# Nanobody design against a DUF6673 domain

The target is a DUF6673 domain-containing protein from Lachnospiraceae. The site is mostly helical and rich in acidic and amide side chains.

Target sequence: MSLWKFGTFEQEIDFTDADFMDALEEAQEQLVIQSKETPKVGKKSDIIRAQVDCFAQFFDHIFGPETSEKMYEGRVSLELAIQSAESFSRFGEQEGRRMDQNYSKYYVNANRNTQQRQGGQKGQHHNR

Starting nanobody: QVQLQESGGGLVQAGGSLRLSCTTSGFADRLRLMSWFRQAPGEEREFVGAIRARRGVLYYADSVKGRFTISRDNAKNTFYLQMNSLKTEDTAVYYCAASLKSPFLFRNENLYDYWGQGTQVTVSS

The predicted pose of the binder on its target:
């Protein structure tokens, strides 16, 4: 379990927790539904508010109703919302690699055994 | 206890305008989602539009987009539906609805716990 931070929001997350993964999947499905409601034309500030709301509702669904307020600190900025989604995605990818490296020795899976043998070269850097 | 009261309904000619008000009382400052629904005789209630309290995010049904505008006045604890370019098919009882939560599925009337009694809007040709 590792700590994810964005803005003033902090949460230890276990990507192997089944209840957490169920909440994440549900939030992704709801995001698809809500994105269809986002206006494509009209007043630009209204469009931006709706776009940011898609991200805000996603995180609030997963982590609770005050999450996006802590993440965005009262701002309504599409760039900030996109950065939050990228931060969360990077954290999830890092946790996936960490768990493959930590647990791959307990699995008889060729892909995981290959990943374990390669993990050492990448343990210091994501991208050289 | 939250209470909602609609007003401003009436008879108007096609092409005209009308503004509905929804006055809220009780724990009105705790409202997180406000919506307008409408029901024509013999039809199911349908979503018209919504505003989320946080960030003022607005949503509209396709049938009213560009013609109807939702706004709020927090000082008066009032939400408005400005209806322009009215059509005879806009004839319905209009309901104000509210939630203390901000549910994802704002079109789903079953997620709203507080409802007004409705106000009649009749658009004549």
């Amino acid at each position: 379990m590792s700590l994810w931070k964005f803005g003033t929001f902090e949460q230890e997350i276990d990507f192997t927790d089944a209840d957490f993964m169920d909440a994440l999947e549900e939030a992704q499905e709801q995001l698809v539904i809500q994105s269809k409601e986002t206006p494509k034309v009209g007043k630009k500030s209204d469009i931006i508010r709706a776009q940011v709301d898609c991200f805000a509702q996603f995180f609030d669904h997963i982590f609770g109703p005050e999450t996006s307020e802590k993440m965005y600190e009262g701002r309504v900025s599409l760039e900030l919302a996109i950065q939050s989604a990228e931060s969360f995605s990077r954290f999830g990818e890092q946790e996936g690699r960490r768990m493959d490296q930590n647990y791959s020795k307990y699995y008889v899976n060729a892909n995981r055994n290959t990943q374990q043998r390669q993990g050492g070269q990448k343990g210091q850097h994501h991208n050289r | 206890q939250v209470q909602l009261q609609e007003s401003g309904g009436g008879l108007v000619q096609a092409g005209g305008s009308l503004r509905l008000s929804c006055t809220t009382s009780g724990f009105a400052d705790r409202l997180r989602l406000m919506s307008w629904f409408r029901q024509a005789p013999g039809e199911e209630r349908e979503f018209v539009g919504a505003i989320r309290a946080r960030r003022g995010v607005l949503y509209y049904a396709d049938s009213v987009k560009g013609r109807f505008t939702i706004s709020r006045d927090n000082a008066k604890n009032t939400f408005y539906l400005q209806m322009n370019s009215l059509k005879t098919e806009d004839t319905a009882v209009y309901y104000c609805a509210a939630s203390l939560k901000s549910p994802f599925l704002f079109r789903n009337e079953n997620l709203y716990d507080y409802w007004g009694q409705g106000t009649q809007v009749t658009v004549s040709s």

All structures and outcomes here come from a structural model and are plausible but untested predictions. Numbering runs sequentially along each chain, without an antibody scheme.

In the starting binder's CDR2, R52, R54 and R55 form salt bridges with target D53, E66 and E69 respectively, while Y59 hydrogen bonds to target Q34 and D53. In CDR3, F104 lies against target Q30, Q34, Q57 and H61, and F106 and R107 meet target E37.

## 1. R to T at position 52, P to N at position 103

Introducing these replacements lowers the binder's predicted affinity, and the model cannot place the variant reliably. Binder R52 pairs with target D53 and rests on Q57, which CDR3's P103 only grazes. Threonine is short and neutral, so losing the salt bridge is a likely cause, although removing proline could also loosen the loop.

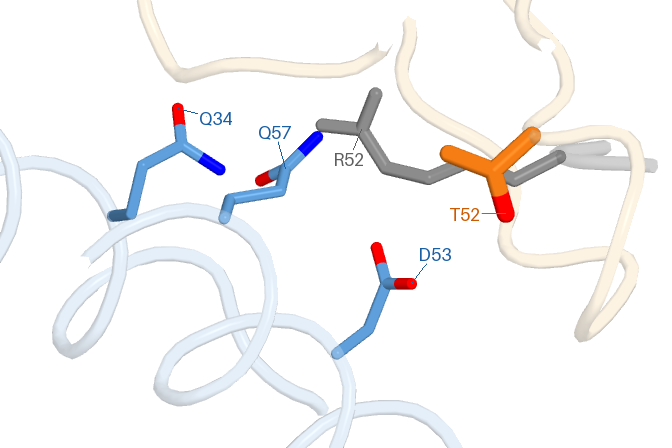
R to T at position 52, with the old side chain gray, the new one orange, and target Q34, D53 and Q57 blue. Dashes in these pictures mark polar contacts in a single prediction; the description keeps to bonds found in a majority of the models.

## 2. R to K at position 54, Y to E at position 59, L to I at position 105

This combination appears highly detrimental to predicted binding and leaves no dependable pose. Lysine keeps the charge of binder R54 but may not reproduce its hydrogen bond to the target P65 backbone, while binder L105 makes little contact to begin with. I suspect the glutamate most, since it would put a negative charge beside target D53 and E37.

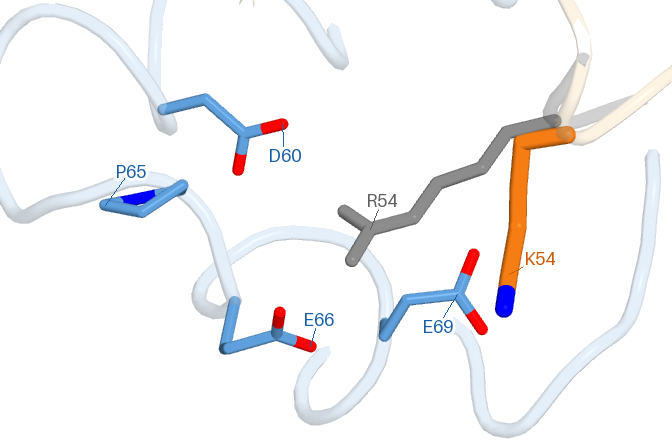
R to K at position 54, overlaid on the baseline pose, with target D60, P65, E66 and E69.

## 3. R to Y at position 55, V to A at position 57, S to Y at position 102

Owing to these replacements, the modelled complex strengthens, and this variant becomes the baseline. Binder position 55 gives up its salt bridge to target E69 but keeps its backbone hydrogen bond to R49. The new ring lies against target A56, Y72 and V76, and the tyrosine hydrogen bonds to S68, so an aromatic with a polar tip seems to suit this partly hydrophobic patch.

The smaller binder A57 retains contact with target D53 alone, and Y102 loses the serine's backbone hydrogen bond to target Q57. Y55 is the likeliest contributor, but it is not tested separately.

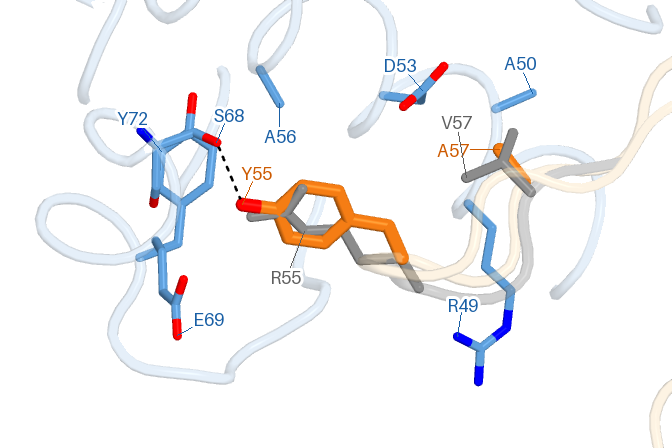
R to Y at position 55 and V to A at position 57, with target R49, A50, D53, A56, S68, E69 and Y72.

## 4. Y to H at position 59, Y to W at position 102

Once these replacements are made, binding is expected to fall far below the baseline, and the pose becomes uncertain. Histidine probably cannot reach target Q34 and D53 as binder Y59 does. Tryptophan adds bulk where binder Y102 only brushes target Q57, and may also be hard to accommodate.

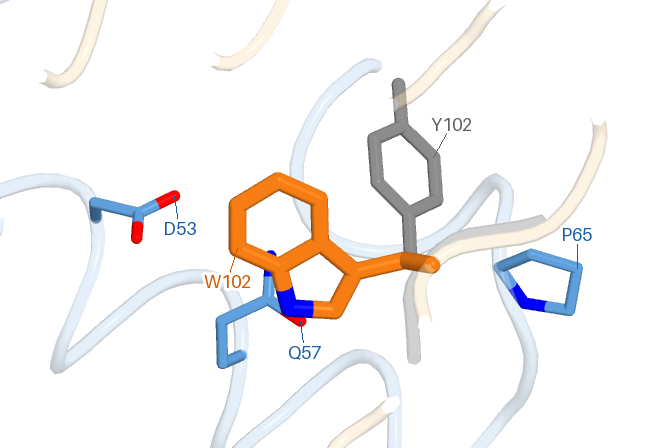
Y to W at position 102, overlaid on the baseline pose, with target D53, Q57 and P65.

## 5. Y to R at position 55, L to T at position 58, F to I at position 104

Introducing this set sharply reduces predicted affinity, with no reliable placement. The binder loses two rings, one against target A56, Y72 and V76 and the other against Q30, Q34 and Q57. Binder L58 only skims target D46. Since the starting design docks with arginine at 55, that reversion alone probably does not explain the drop.

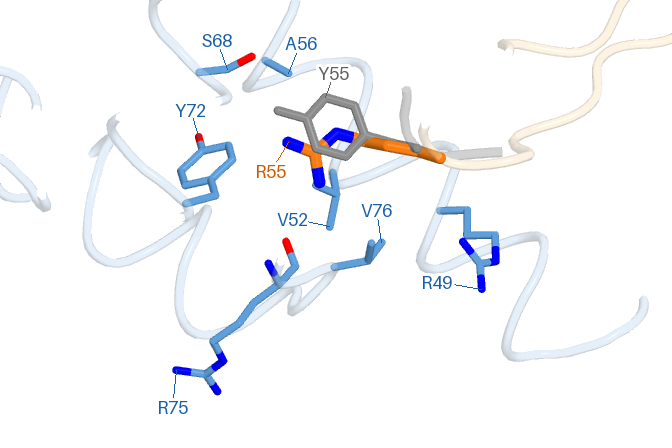
Y to R at position 55, overlaid on the baseline pose, with target R49, V52, A56, S68, Y72, R75 and V76.

## 6. G to L at position 56, L to T at position 58, R to H at position 107

Together these appear detrimental to binding in the model. Binder positions 56 and 58 stay peripheral, while H107 offers target E37 a hydrogen bond in place of a salt bridge. CDR2 contacts also shift: R54 trades target E69 for D53, A56 and Q57, and Y55 loses its bond to target S68 and its contact with Y72. Either the lost charge or this rearrangement could be responsible.

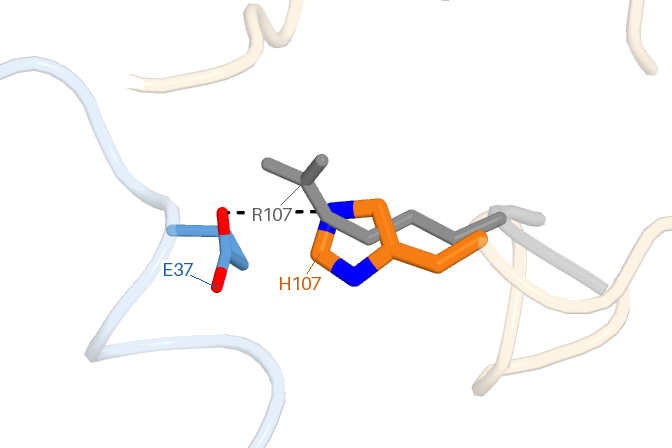
R to H at position 107, with target E37.

## 7. R to E at position 52, Y to K at position 59

Owing to this pair, the predicted complex weakens greatly and has no well-defined arrangement. Both original binder residues bond to target D53. Glutamate at 52 would turn attraction into repulsion, and lysine at 59, though suitably charged, lacks the ring that rests on target E37.

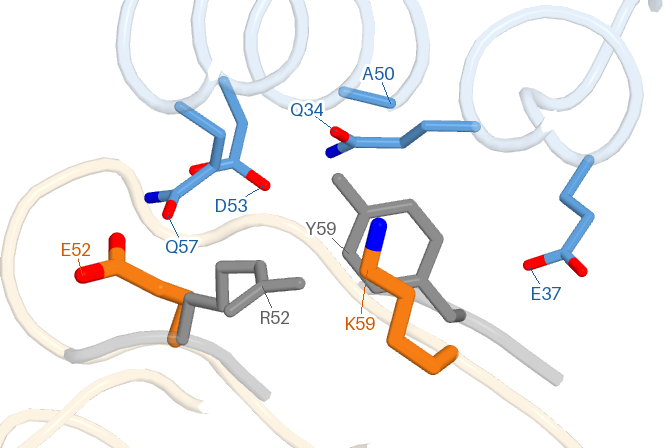
R to E at position 52 and Y to K at position 59, with target Q34, E37, A50, D53 and Q57.

## 8. R to H at position 52, Y to H at position 55, F to N at position 106

With this variant, binding is expected to drop well below the baseline, and the model finds no convincing pose. A short, mostly neutral histidine is unlikely to replace binder R52's salt bridge or fill the space of Y55. Asparagine also removes a ring from against target E37, so three parts of the interface are disturbed at once.

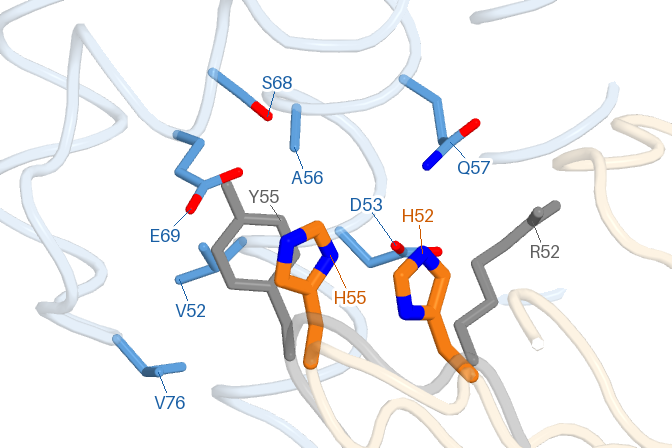
R to H at position 52 and Y to H at position 55, overlaid on the baseline pose, with target V52, D53, A56, Q57, S68, E69 and V76.

## 9. Y to G at position 55, Y to L at position 102, F to I at position 104

Introducing these replacements greatly decreases predicted affinity and leaves the docking unresolved. Glycine offers no side chain to the patch around target V76, and branched isoleucine probably fits the target's glutamines less well than flat F104. Binder Y102 has little contact to lose at this stage.

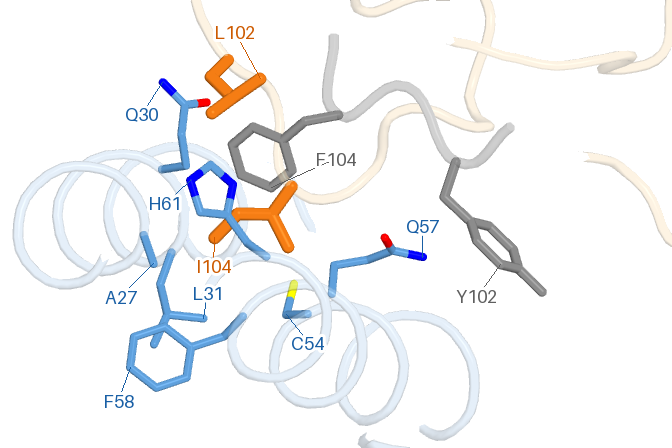
F to I at position 104 and Y to L at position 102, with target A27, Q30, L31, C54, Q57, F58 and H61.

## 10. R to Y at position 32, L to N at position 105

This pair appears beneficial to predicted binding and is carried into the baseline. Direct contacts explain little: binder Y32, in CDR1, loses the arginine's faint contact with target E66, and N105 only grazes target Q34. The backbone of binder F104 gains a hydrogen bond to target Q34 as binder Y59 loses its own, so CDR3 may be settling differently.

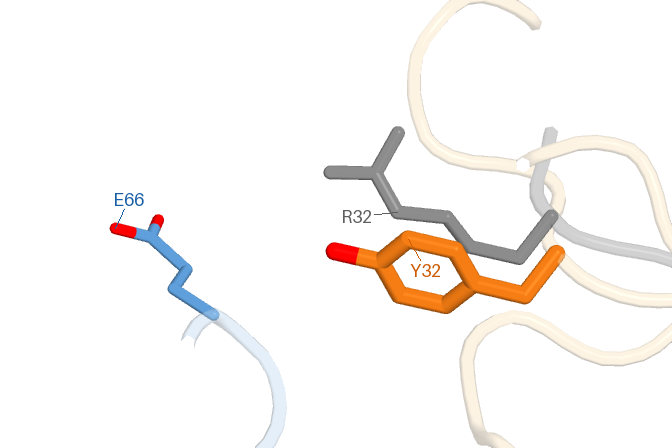
R to Y at position 32, with target E66.

## 11. G to Y at position 56, Y to F at position 59, F to M at position 106

Owing to these replacements, the modelled complex weakens severely. Binder F59 still rests on target E37, but it has no hydroxyl to bond with D53 and also loses contact with A50. Binder M106 makes no lasting contact, and Y56 remains marginal. The missing hydroxyl is a plausible cause, consistent with the other variants at 59, although none isolates it.

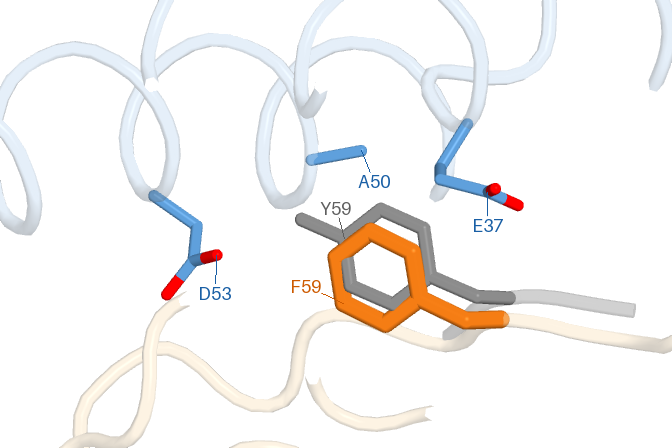
Y to F at position 59, with target E37, A50 and D53.

## 12. Y to W at position 55, F to A at position 104, N to D at position 105

Once these replacements are in place, binding is expected to decrease relative to the baseline. Binder W55 spreads onto target V52 and E69 but loses the hydrogen bond to S68. Binder A104 keeps only target Q30, giving up A27, Q34, Q57 and H61. These losses seem to outweigh binder D105's new contact with target I33 and the restored bond from binder Y59 to target Q34.

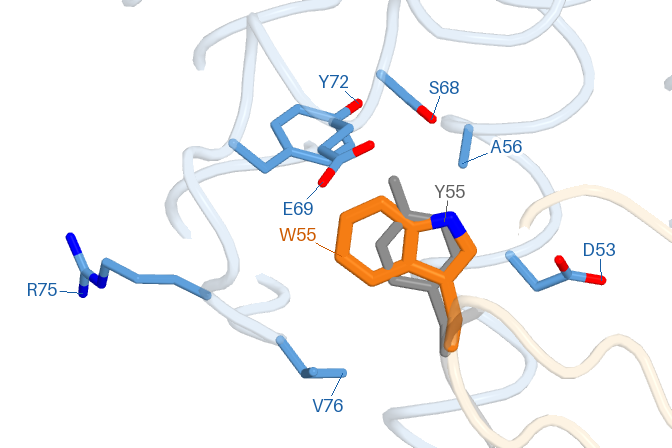
Y to W at position 55, with target D53, A56, S68, E69, Y72, R75 and V76.

## 13. R to I at position 54, Y to R at position 55, N to I at position 105

Introducing this trio cuts predicted affinity steeply, and no trustworthy pose emerges. Isoleucine's side chain cannot make binder R54's salt bridge to target E69 or donate a hydrogen bond to the P65 backbone. Arginine at 55 apparently does not compensate, and it costs the tyrosine's packing. Binder position 105 also turns hydrophobic again.

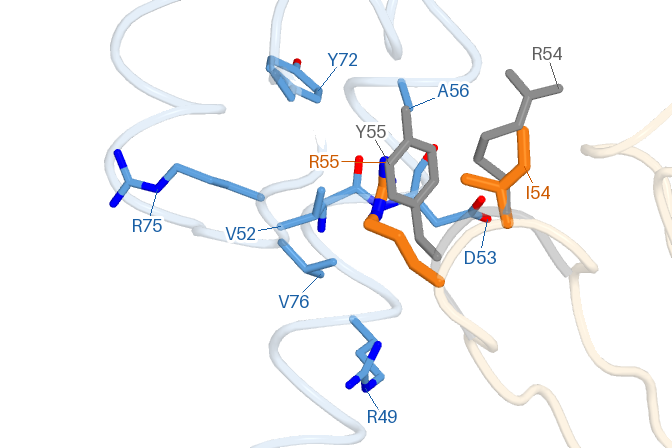
R to I at position 54 and Y to R at position 55, overlaid on the baseline pose, with target R49, V52, D53, A56, Y72, R75 and V76.

## 14. A to L at position 53, P to T at position 103, N to D at position 108

These replacements appear beneficial to modelled binding and join the baseline. Binder L53 and D108 make no persistent target contact, and T103 only brushes target Q57, so the effect is probably indirect. Binder R52 gains a hydrogen bond to target Q34, and binder Y102 now lies against target H61. Removing proline may let the neighbouring ring settle there.

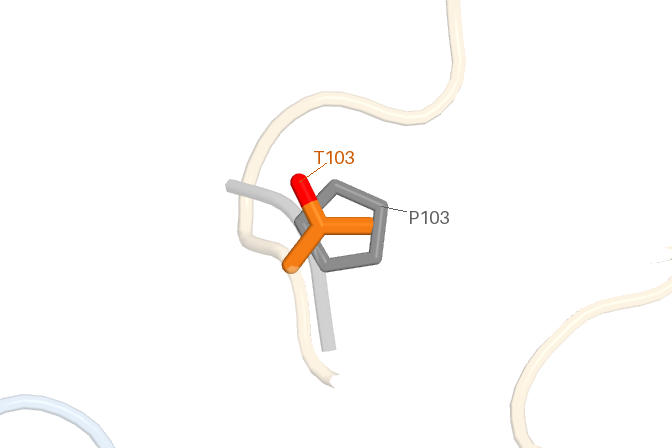
P to T at position 103, with no target residue near enough to be drawn.

## 15. Y to V at position 55, A to L at position 57, Y to L at position 102

Owing to these replacements, the predicted complex becomes much weaker and its geometry uncertain. Valine lacks the reach and hydroxyl of binder Y55, and leucine at 57 may crowd target A50 and D53. Binder Y102 now has more to lose too, since in the baseline it contacts target Q57, D60 and H61 and hydrogen bonds to the backbones of Q57 and H61.

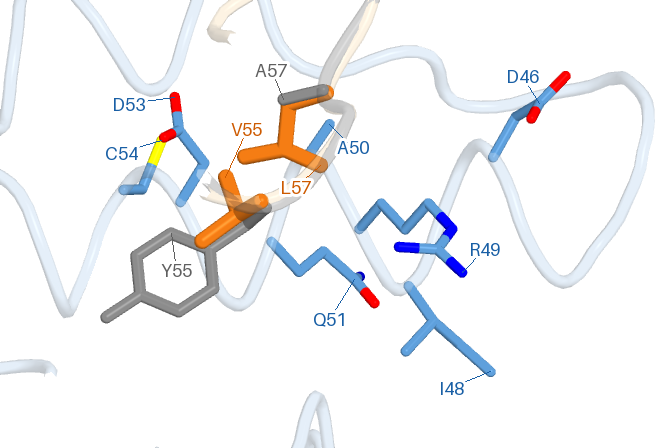
Y to V at position 55 and A to L at position 57, overlaid on the baseline pose, with target residues including D46, R49, A50 and D53.

## What this target wants

The best design is variant 14, which accumulates the replacements of variants 3, 10 and 14. It has a confidently modelled interface and is predicted to bind far better than the start.

Final nanobody: QVQLQESGGGLVQAGGSLRLSCTTSGFADRLYLMSWFRQAPGEEREFVGAIRLRYGALYYADSVKGRFTISRDNAKNTFYLQMNSLKTEDTAVYYCAASLKYTFNFRDENLYDYWGQGTQVTVSS

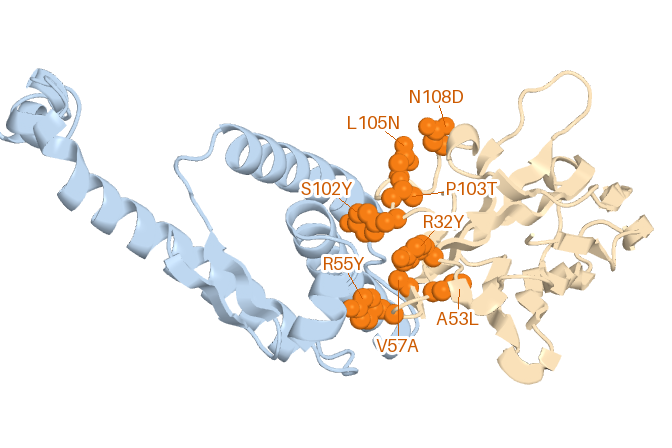
The final complex, with the target pale blue, the binder pale orange and side chains that differ from the start as orange spheres.

The predictions favor binder arginines facing the target's acids: R52 against D53, R54 against D60, E66 and E69, and R107 against E37. They favor tyrosine where a residue can both pack and hydrogen bond: binder Y55 by target S68, Y72 and V76, Y59 by target E37 and D53, and Y102 by target Q57 and H61. The best design also keeps F104 across target A27, Q30, Q34, Q57, F58 and H61, F106 on target E37, and a small residue at binder position 57.

The predictions disfavor removing or reversing those positive charges, dropping the hydroxyl at 59, and trading interface rings for smaller or aliphatic side chains. Peripheral positions are worth varying, as they may help the main contacts settle. Because every variant combines replacements, each preference for a single position remains an inference.